The target is an HPt domain-containing protein from a Saprospiraceae bacterium.

Target sequence: MEILIDLKLIREIVFRDDQLLKEMLDEWIQDSDLKMNAILEMVKANHTERLFNKIHELKTNFSMIHCPQGIQSCEQIIGFIERQDALDTLELNQLKLILSNVKKQLLNQIEHIK

Starting binder: QSSVAKRAEAFGGNYTREEAIEILQAILEFIKEQLKEAQAEGNSPKIKKKIAIYKAIIENVEENLAEL

Co-folded model of the target and the binder:
Amino acid sequence: MEILIDLKLIREIVFRDDQLLKEMLDEWIQDSDLKMNAILEMVKANHTERLFNKIHELKTNFSMIHCPQGIQSCEQIIGFIERQDALDTLELNQLKLILSNVKKQLLNQIEHIK
Amino acid sequence: QSSVAKRAEAFGGNYTREEAIEILQAILEFIKEQLKEAQAEGNSPKIKKKIAIYKAIIENVEENLAEL
Repeated sequence: MEILIDLKLIREIVFRDDQLLKEMLDEWIQDSDLKMNAILEMVKANHTERLFNKIHELKTNFSMIHCPQGIQSCEQIIGFIERQDALDTLELNQLKLILSNVKKQLLNQIEHIK
Repeated sequence: QSSVAKRAEAFGGNYTREEAIEILQAILEFIKEQLKEAQAEGNSPKIKKKIAIYKAIIENVEENLAEL
């Protein structure tokens, strides 16, 4: 599966300033990692309401970089929670893999900023 | 040229109006969260500069949303 991101809107809103873009993408990576780790802990602790809210927060992070695969993965997990279905490791592992791929793409973009 | 068409052209013409709104709203939410965290970190010159930049980005996003 090819994981897609699109940074054109972010580049525009940071005034096409490469250093601001780098700082924003660095913040995105750190924030998304914290949210992913919180999600994993909330699953272990069976904190369903907190989990629902945190998944929505991570979905927002994927939305701002226009990553449909990340958005869809978050929506699938939200659907399981809303249906009160058991959430297994497969869905969480898929989300983790998507985030890992996106981070690699973002780090490559950051490396090309002078 | 309409405000919507002007926004689409400025962003490379690859987004529907609804898609651009969704992305800009997500950026706005993210930056507001980052601003809140920065305001809680203290008053160093680096943090003050970060806060000013986040506020400028928020204003820019809000201006773009108002045009859509």

All structures and binding outcomes here were computed from modelled interfaces, and none was measured.

## Step 1: A26V, I27L, E33M

With A26V, I27L and E33M in helix 2, the binder scored far below the starting design, which remained the reference. Val26 kept the target's Thr60 and Met64 but lost Ser63, while Leu27 met the same partners as isoleucine. Met33 gave up a salt bridge to target Lys35 and found no replacement. Binder Phe30 also lost target Trp28, so the helix may have seated less well, though no single change can be blamed.

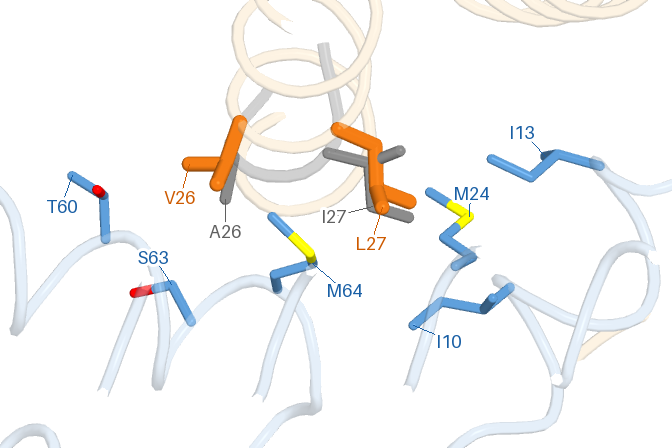
I27L and A26V near target Ile10, Ile13, Thr60 and Met64, with old side chains gray, new ones orange and target residues blue. In every panel, a dashed line is a polar contact in that particular model; only those that persist from model to model count as bonds in the text.

## Step 2: R7K

R7K left predicted affinity essentially unchanged and was not kept. Neither arginine nor lysine made a lasting target contact from this helix 1 position.

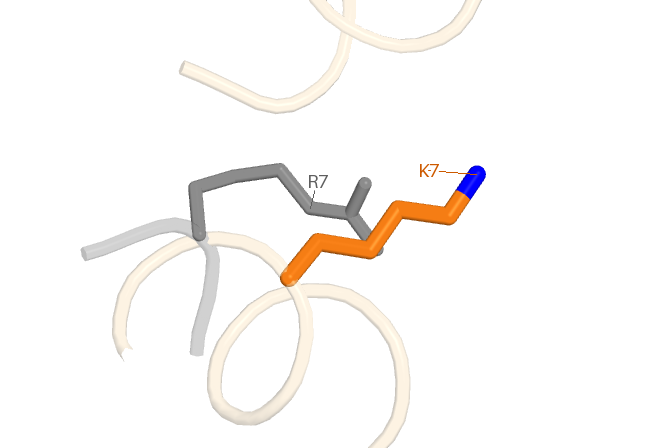
R7K, with no target residue close enough to draw.

## Step 3: I23L, A26L, V61R

The combination of I23L, A26L and V61R was predicted to bind far more weakly and was dropped. In the reference, binder Ile23 and Ala26 lay against the patch around target Met64, and Val61 in helix 3 touched target Ile13. The variant could not be placed reliably, so its contacts are unknown. Crowding at position 26 or a charge against a nonpolar surface are plausible causes.

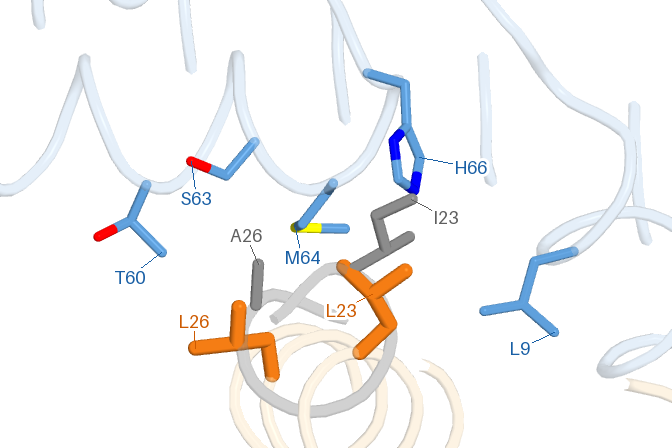
I23L and A26L beside target Leu9, Thr60, Ser63, Met64 and His66.

## Step 4: F30Q, E33G, V61A

Predicted affinity was far lower with F30Q, E33G and V61A, and the reference stood. Binder Phe30 had spanned the target's Glu27, Trp28, Asp31, Asn61 and Met64. Again no dependable binding geometry emerged. Losing that broad aromatic surface is an obvious suspect, but glycine also removes a salt bridge and tends to destabilize helices, and alanine offers target Ile13 less to rest against.

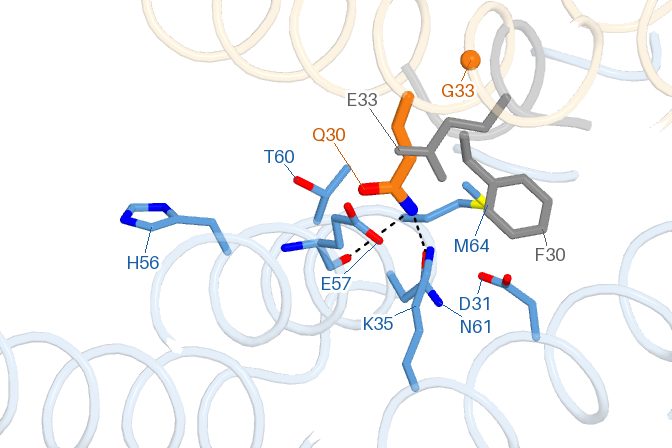
F30Q and E33G facing target Asp31, Lys35, Glu57, Asn61 and Met64.

## Step 5: Y54H

Y54H scored above the reference and was carried forward. In helix 3, the tyrosine had only grazed target Glu27, whereas histidine formed a hydrogen bond to it. Binder Gln34 also settled against that glutamate. The smaller ring probably placed its donor at a better distance from the carboxylate.

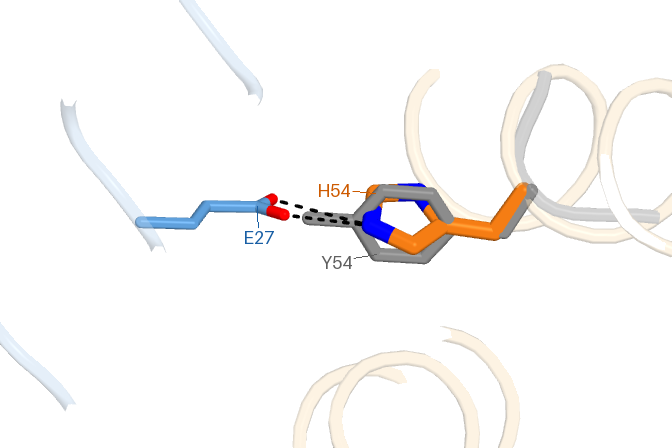
Y54H next to target Glu27.

## Step 6: F11Y, F30K, E37A

F11Y, F30K and E37A together scored far below the new reference and were discarded. Lys30 formed a salt bridge with target Asp31, but it sat near the like-charged target Lys35 and lost the ring's extensive packing. Tyr11 let go of the target's Leu9 and Glu12, Ala37 held nothing, and the binder shifted. An ion pair seems a poor substitute for Phe30, although that change was not isolated.

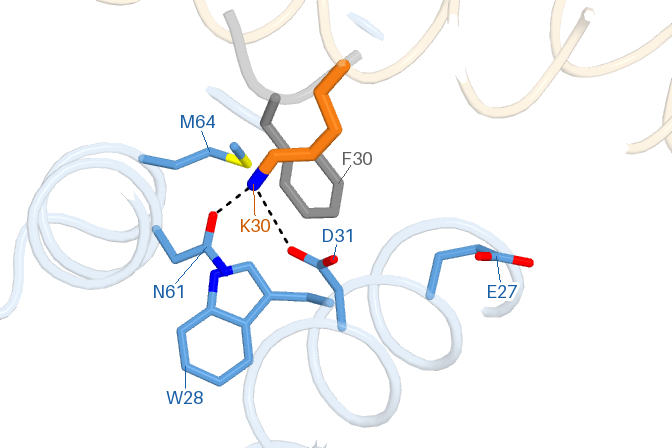
F30K among target Glu27, Trp28, Asp31, Asn61 and Met64.

## Step 7: E22D, E29L, I53Q

After E22D, E29L and I53Q, predicted affinity was about the same, so none was retained. Position 22 had no steady partner either way. Leu29 still lay against target Thr60 without the glutamate's hydrogen bond, and Gln53 touched target Leu20 as isoleucine had. These positions appear tolerant of quite different chemistry.

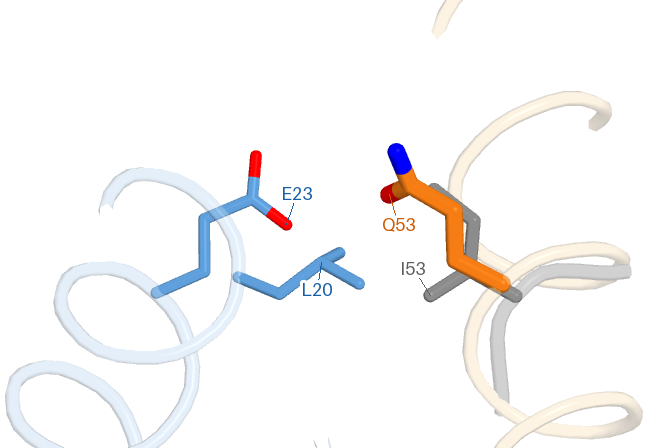
I53Q near target Leu20 and Glu23.

## Step 8: Y15D, A20M, L24W

The design carrying Y15D, A20M and L24W was predicted to bind far more weakly and was set aside. In the binder's loop, Tyr15 had hydrogen-bonded to target Asp6 and covered Leu9. Aspartate did neither, and its charge may have been repelled by Asp6. The larger Met20 and Trp24 both reached target Leu9, but binder Ile27 lost target Ile10, so their bulk may also have disturbed the fit.

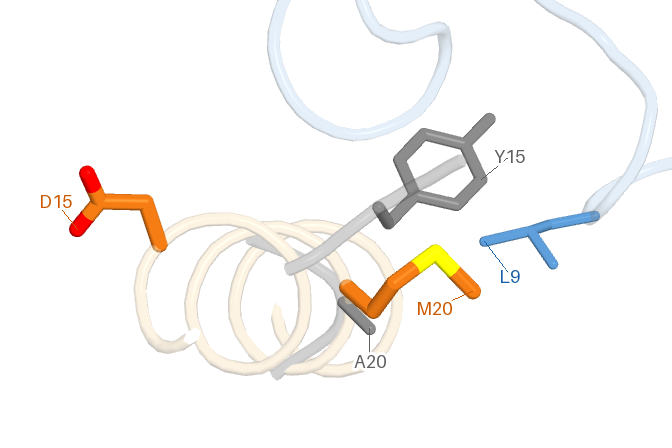
Y15D and A20M near target Leu9, with the old binder superimposed on the new pose.

## Step 9: I23S

I23S lowered predicted affinity and was rejected. From helix 2, the isoleucine had bridged the target's Leu9, Met64 and His66. Serine kept only His66, now with a hydrogen bond. That polar bond evidently did not repay the lost hydrophobic contact.

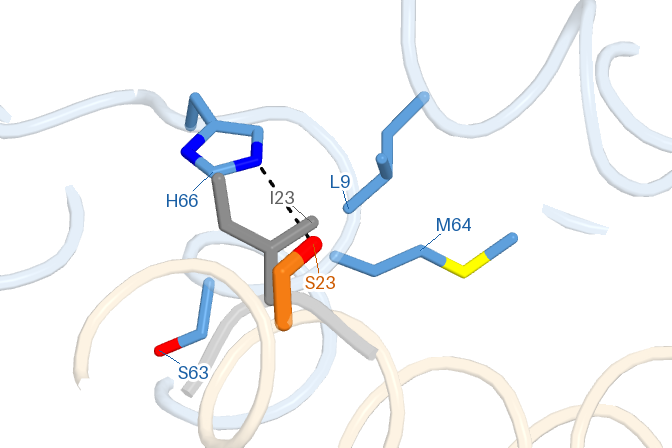
I23S with target Leu9, Ser63, Met64 and His66.

## Step 10: G12K, Y15K, L24I

With G12K, Y15K and L24I, the binder scored below the reference, which stayed in place. Neither loop lysine found a steady partner, and Tyr15's hold on target Asp6 and Leu9 was gone. Ile24 picked up Leu9, but binder Asn60 lost its hydrogen bond to the backbone of target Ile13. As in step 8, a charge at position 15 accompanied the loss, without being proven its cause.

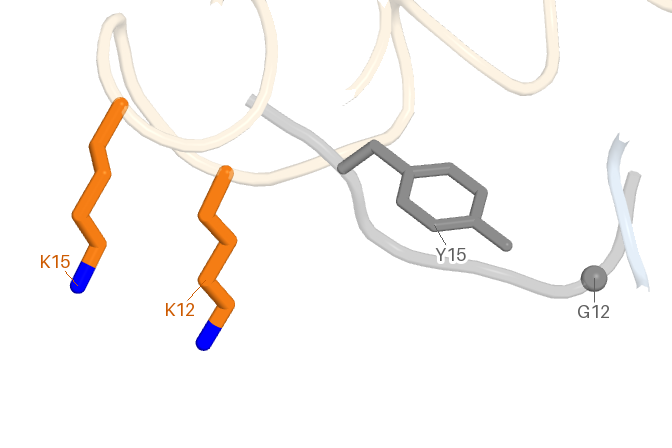
Y15K and G12K, with the old binder overlaid on the new pose and no target residue near enough to show.

## Step 11: A10V, I27L, I31K

Weaker binding was predicted for A10V, I27L and I31K, and they were dropped. Val10 stayed off the interface, while Leu27 kept its partners and added target Met24. Lys31 paired with target Glu27, but binder His54 lost its hydrogen bond to that residue, and binder Glu33 lost its bridge to target Lys35. The lysine may have competed for an acid that was already well served.

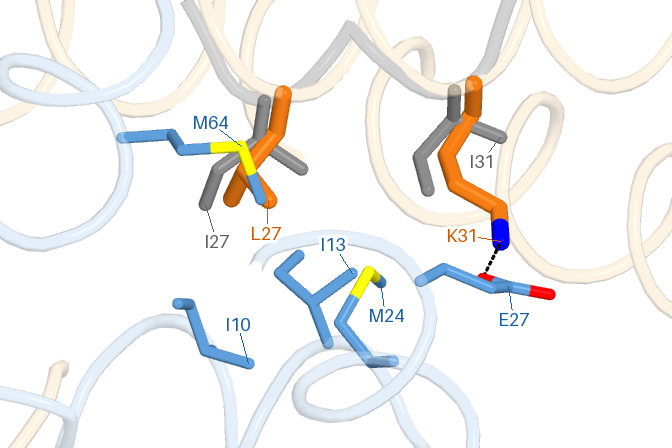
I27L and I31K against target Ile10, Ile13, Met24, Glu27 and Met64.

## Step 12: E37D

E37D scored level with the reference and was not adopted. Shortening this helix 2 side chain withdrew its negative charge from target Asp31, so that repulsion had probably cost little.

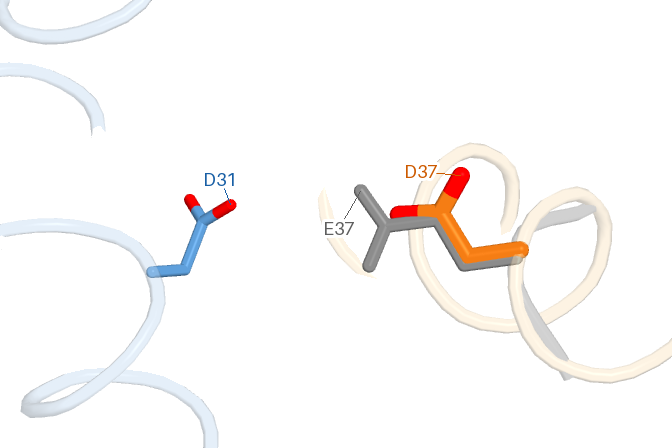
E37D near target Asp31.

## Step 13: A8T

A8T made no appreciable difference to predicted affinity, and alanine stayed. Neither side chain engaged the target consistently from helix 1.

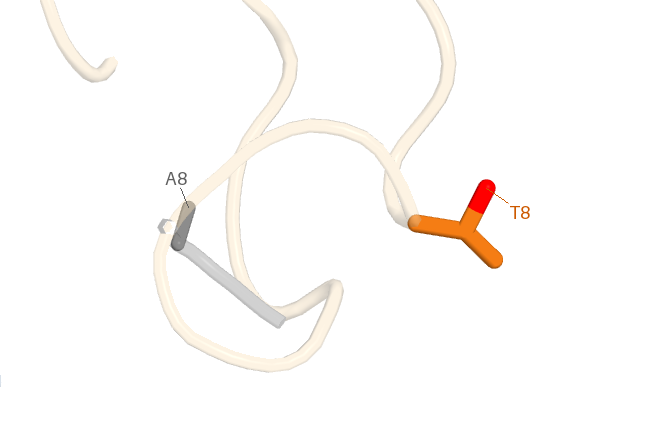
A8T, with the old binder superimposed on the new pose and no target residue in drawing range.

## Step 14: A56L

With A56L, the binder was predicted to bind about as tightly as before, so the reference held. Leucine in helix 3 turned a glancing contact with target Phe15 into fuller packing. The contacts do not explain why this brought no gain.

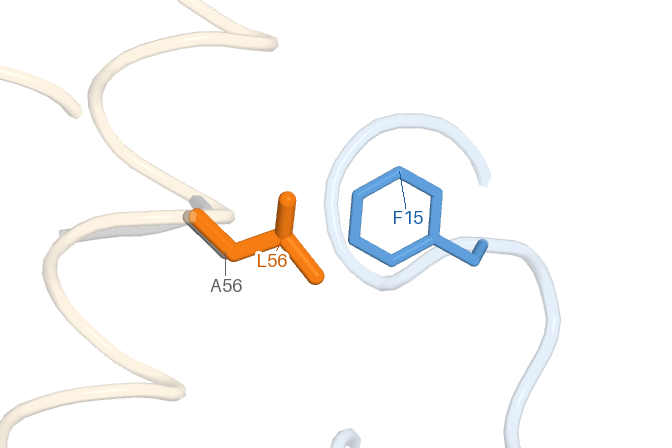
A56L beside target Phe15.

## Step 15: F11A

F11A scored on a par with the reference and was not kept. The ring had rested on the target's Leu9 and Glu12, whereas alanine only brushed Lys8. Elsewhere in helix 1, Val4 reached target Glu12 and Ile13, and Arg7 formed a salt bridge with Glu12, perhaps making up the loss.

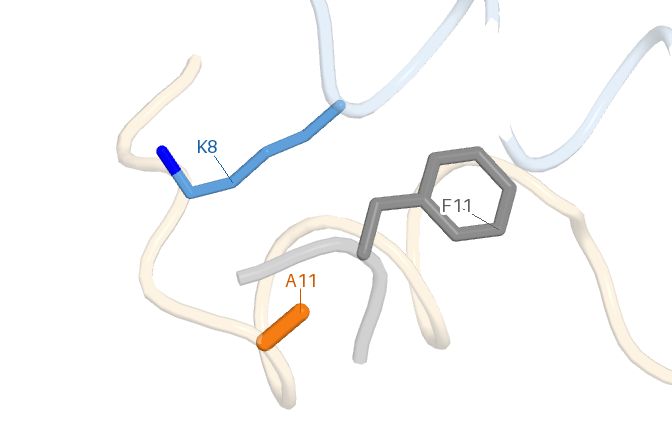
F11A near target Lys8, with the old binder overlaid on the new pose.

## Step 16: G13Q, Y15L, E29D

Predicted affinity held steady with G13Q, Y15L and E29D, and the reference was unchanged. Leu15 lost the hydrogen bond to target Asp6 but lay against Leu9 and His66. Gln13 had no stable partner, and Asp29 scarcely reached target Thr60. Set beside the aspartate and lysine variants, this suggests that nonpolar contact matters more at position 15 than the tyrosine hydroxyl.

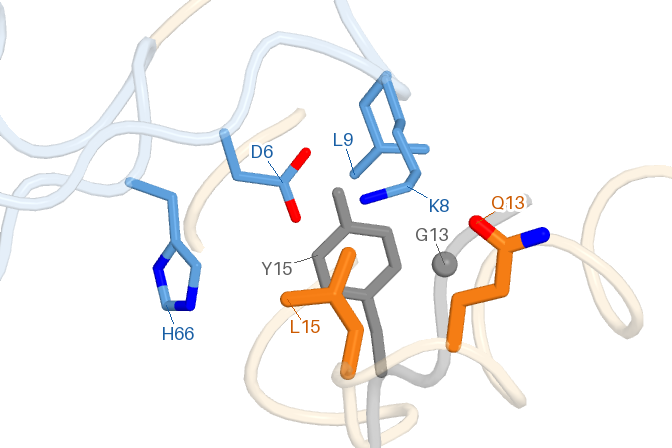
Y15L and G13Q near target Asp6, Lys8, Leu9 and His66.

## Step 17: A5L, I31V, N64S

A5L, I31V and N64S gave higher predicted affinity, and all three joined Y54H in the reference. Their own contacts were faint: Leu5 skimmed target Leu9, Ser64 skimmed target Ile13, and Val31 eased away from target Met24. In helix 1, however, Val4 gained target Ile13, Ala8 gained target Lys8, and Arg7 formed a salt bridge with target Glu12 as Phe11 left it. The benefit may have come from reseating this helix, but it cannot be assigned to one change.

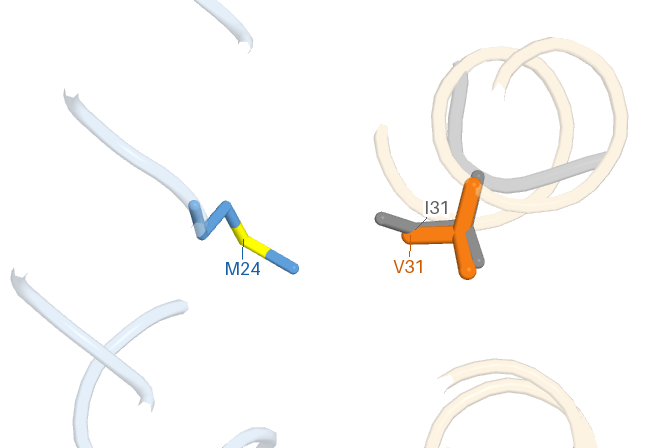
I31V beside target Met24.

## Step 18: R7K, H54K, V61T

The variant with R7K, H54K and V61T roughly matched the new reference and was not taken up. Lys7 touched target Glu12 without the salt bridge, Lys54 replaced the hydrogen bond to target Glu27 with an ion pair, and Thr61 kept target Ile13. The changes may each have been neutral, or may have offset one another.

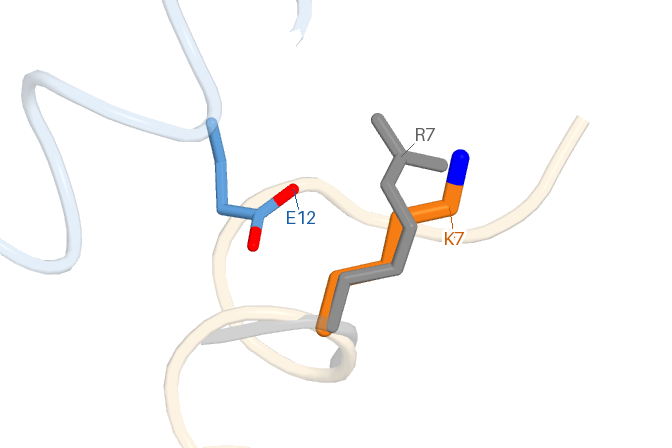
R7K next to target Glu12.

## Step 19: R7K

R7K alone left predicted affinity about where it was, and arginine was retained. Unlike in step 2, Arg7 now had a salt bridge to target Glu12 to lose. Lysine preserved only the packing, which suggests that this bridge contributed little.

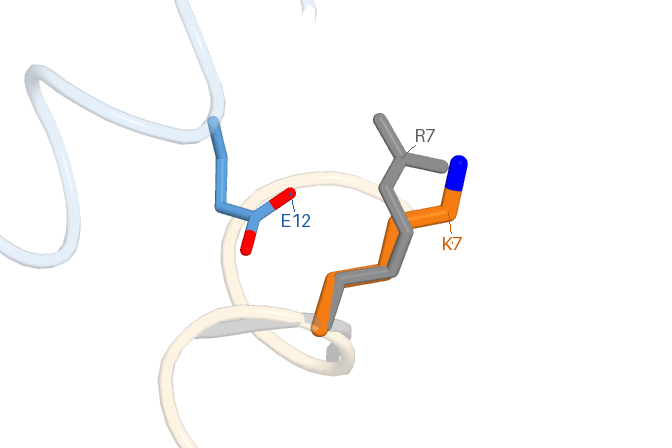
The R7K change and target Glu12.

## What the predictions favor

The best design came from step 17. It carried A5L, I31V, Y54H and N64S, scored above the starting binder, and had a confidently predicted interface.

Final binder: QSSVLKRAEAFGGNYTREEAIEILQAILEFVKEQLKEAQAEGNSPKIKKKIAIHKAIIENVEESLAEL

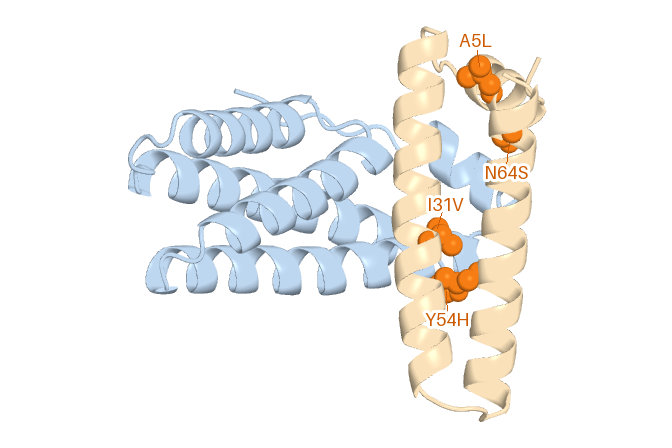
The final complex, with the target pale blue, the binder pale orange and side chains that differ from the start as orange spheres.

The predictions favor a closely fitted hydrophobic face on binder helix 2, with Ile23, Ala26, Ile27 and Phe30 gathered around target Met64. The clearest case is position 23, where serine alone lowered predicted affinity. A small residue at 26, isoleucine at 27 and an aromatic ring at 30 also look preferable, though their replacements were only tried alongside other changes.

Around this core, the predictions favor a large uncharged side chain at binder position 15 to cover target Leu9, and a donor at 54 that reaches target Glu27. Histidine there was the only single change to score above its reference, and lysine appeared acceptable. The bonds from binder Glu33 to target Lys35 and from binder Asn60 to the target Ile13 backbone may be worth preserving, while binder positions 7, 11, 29, 37, 53 and 56 allowed some substitution.

The predictions argue against trading core packing for a polar bond, charging position 15, enlarging position 26, or adding a lysine at 31 that may compete with His54.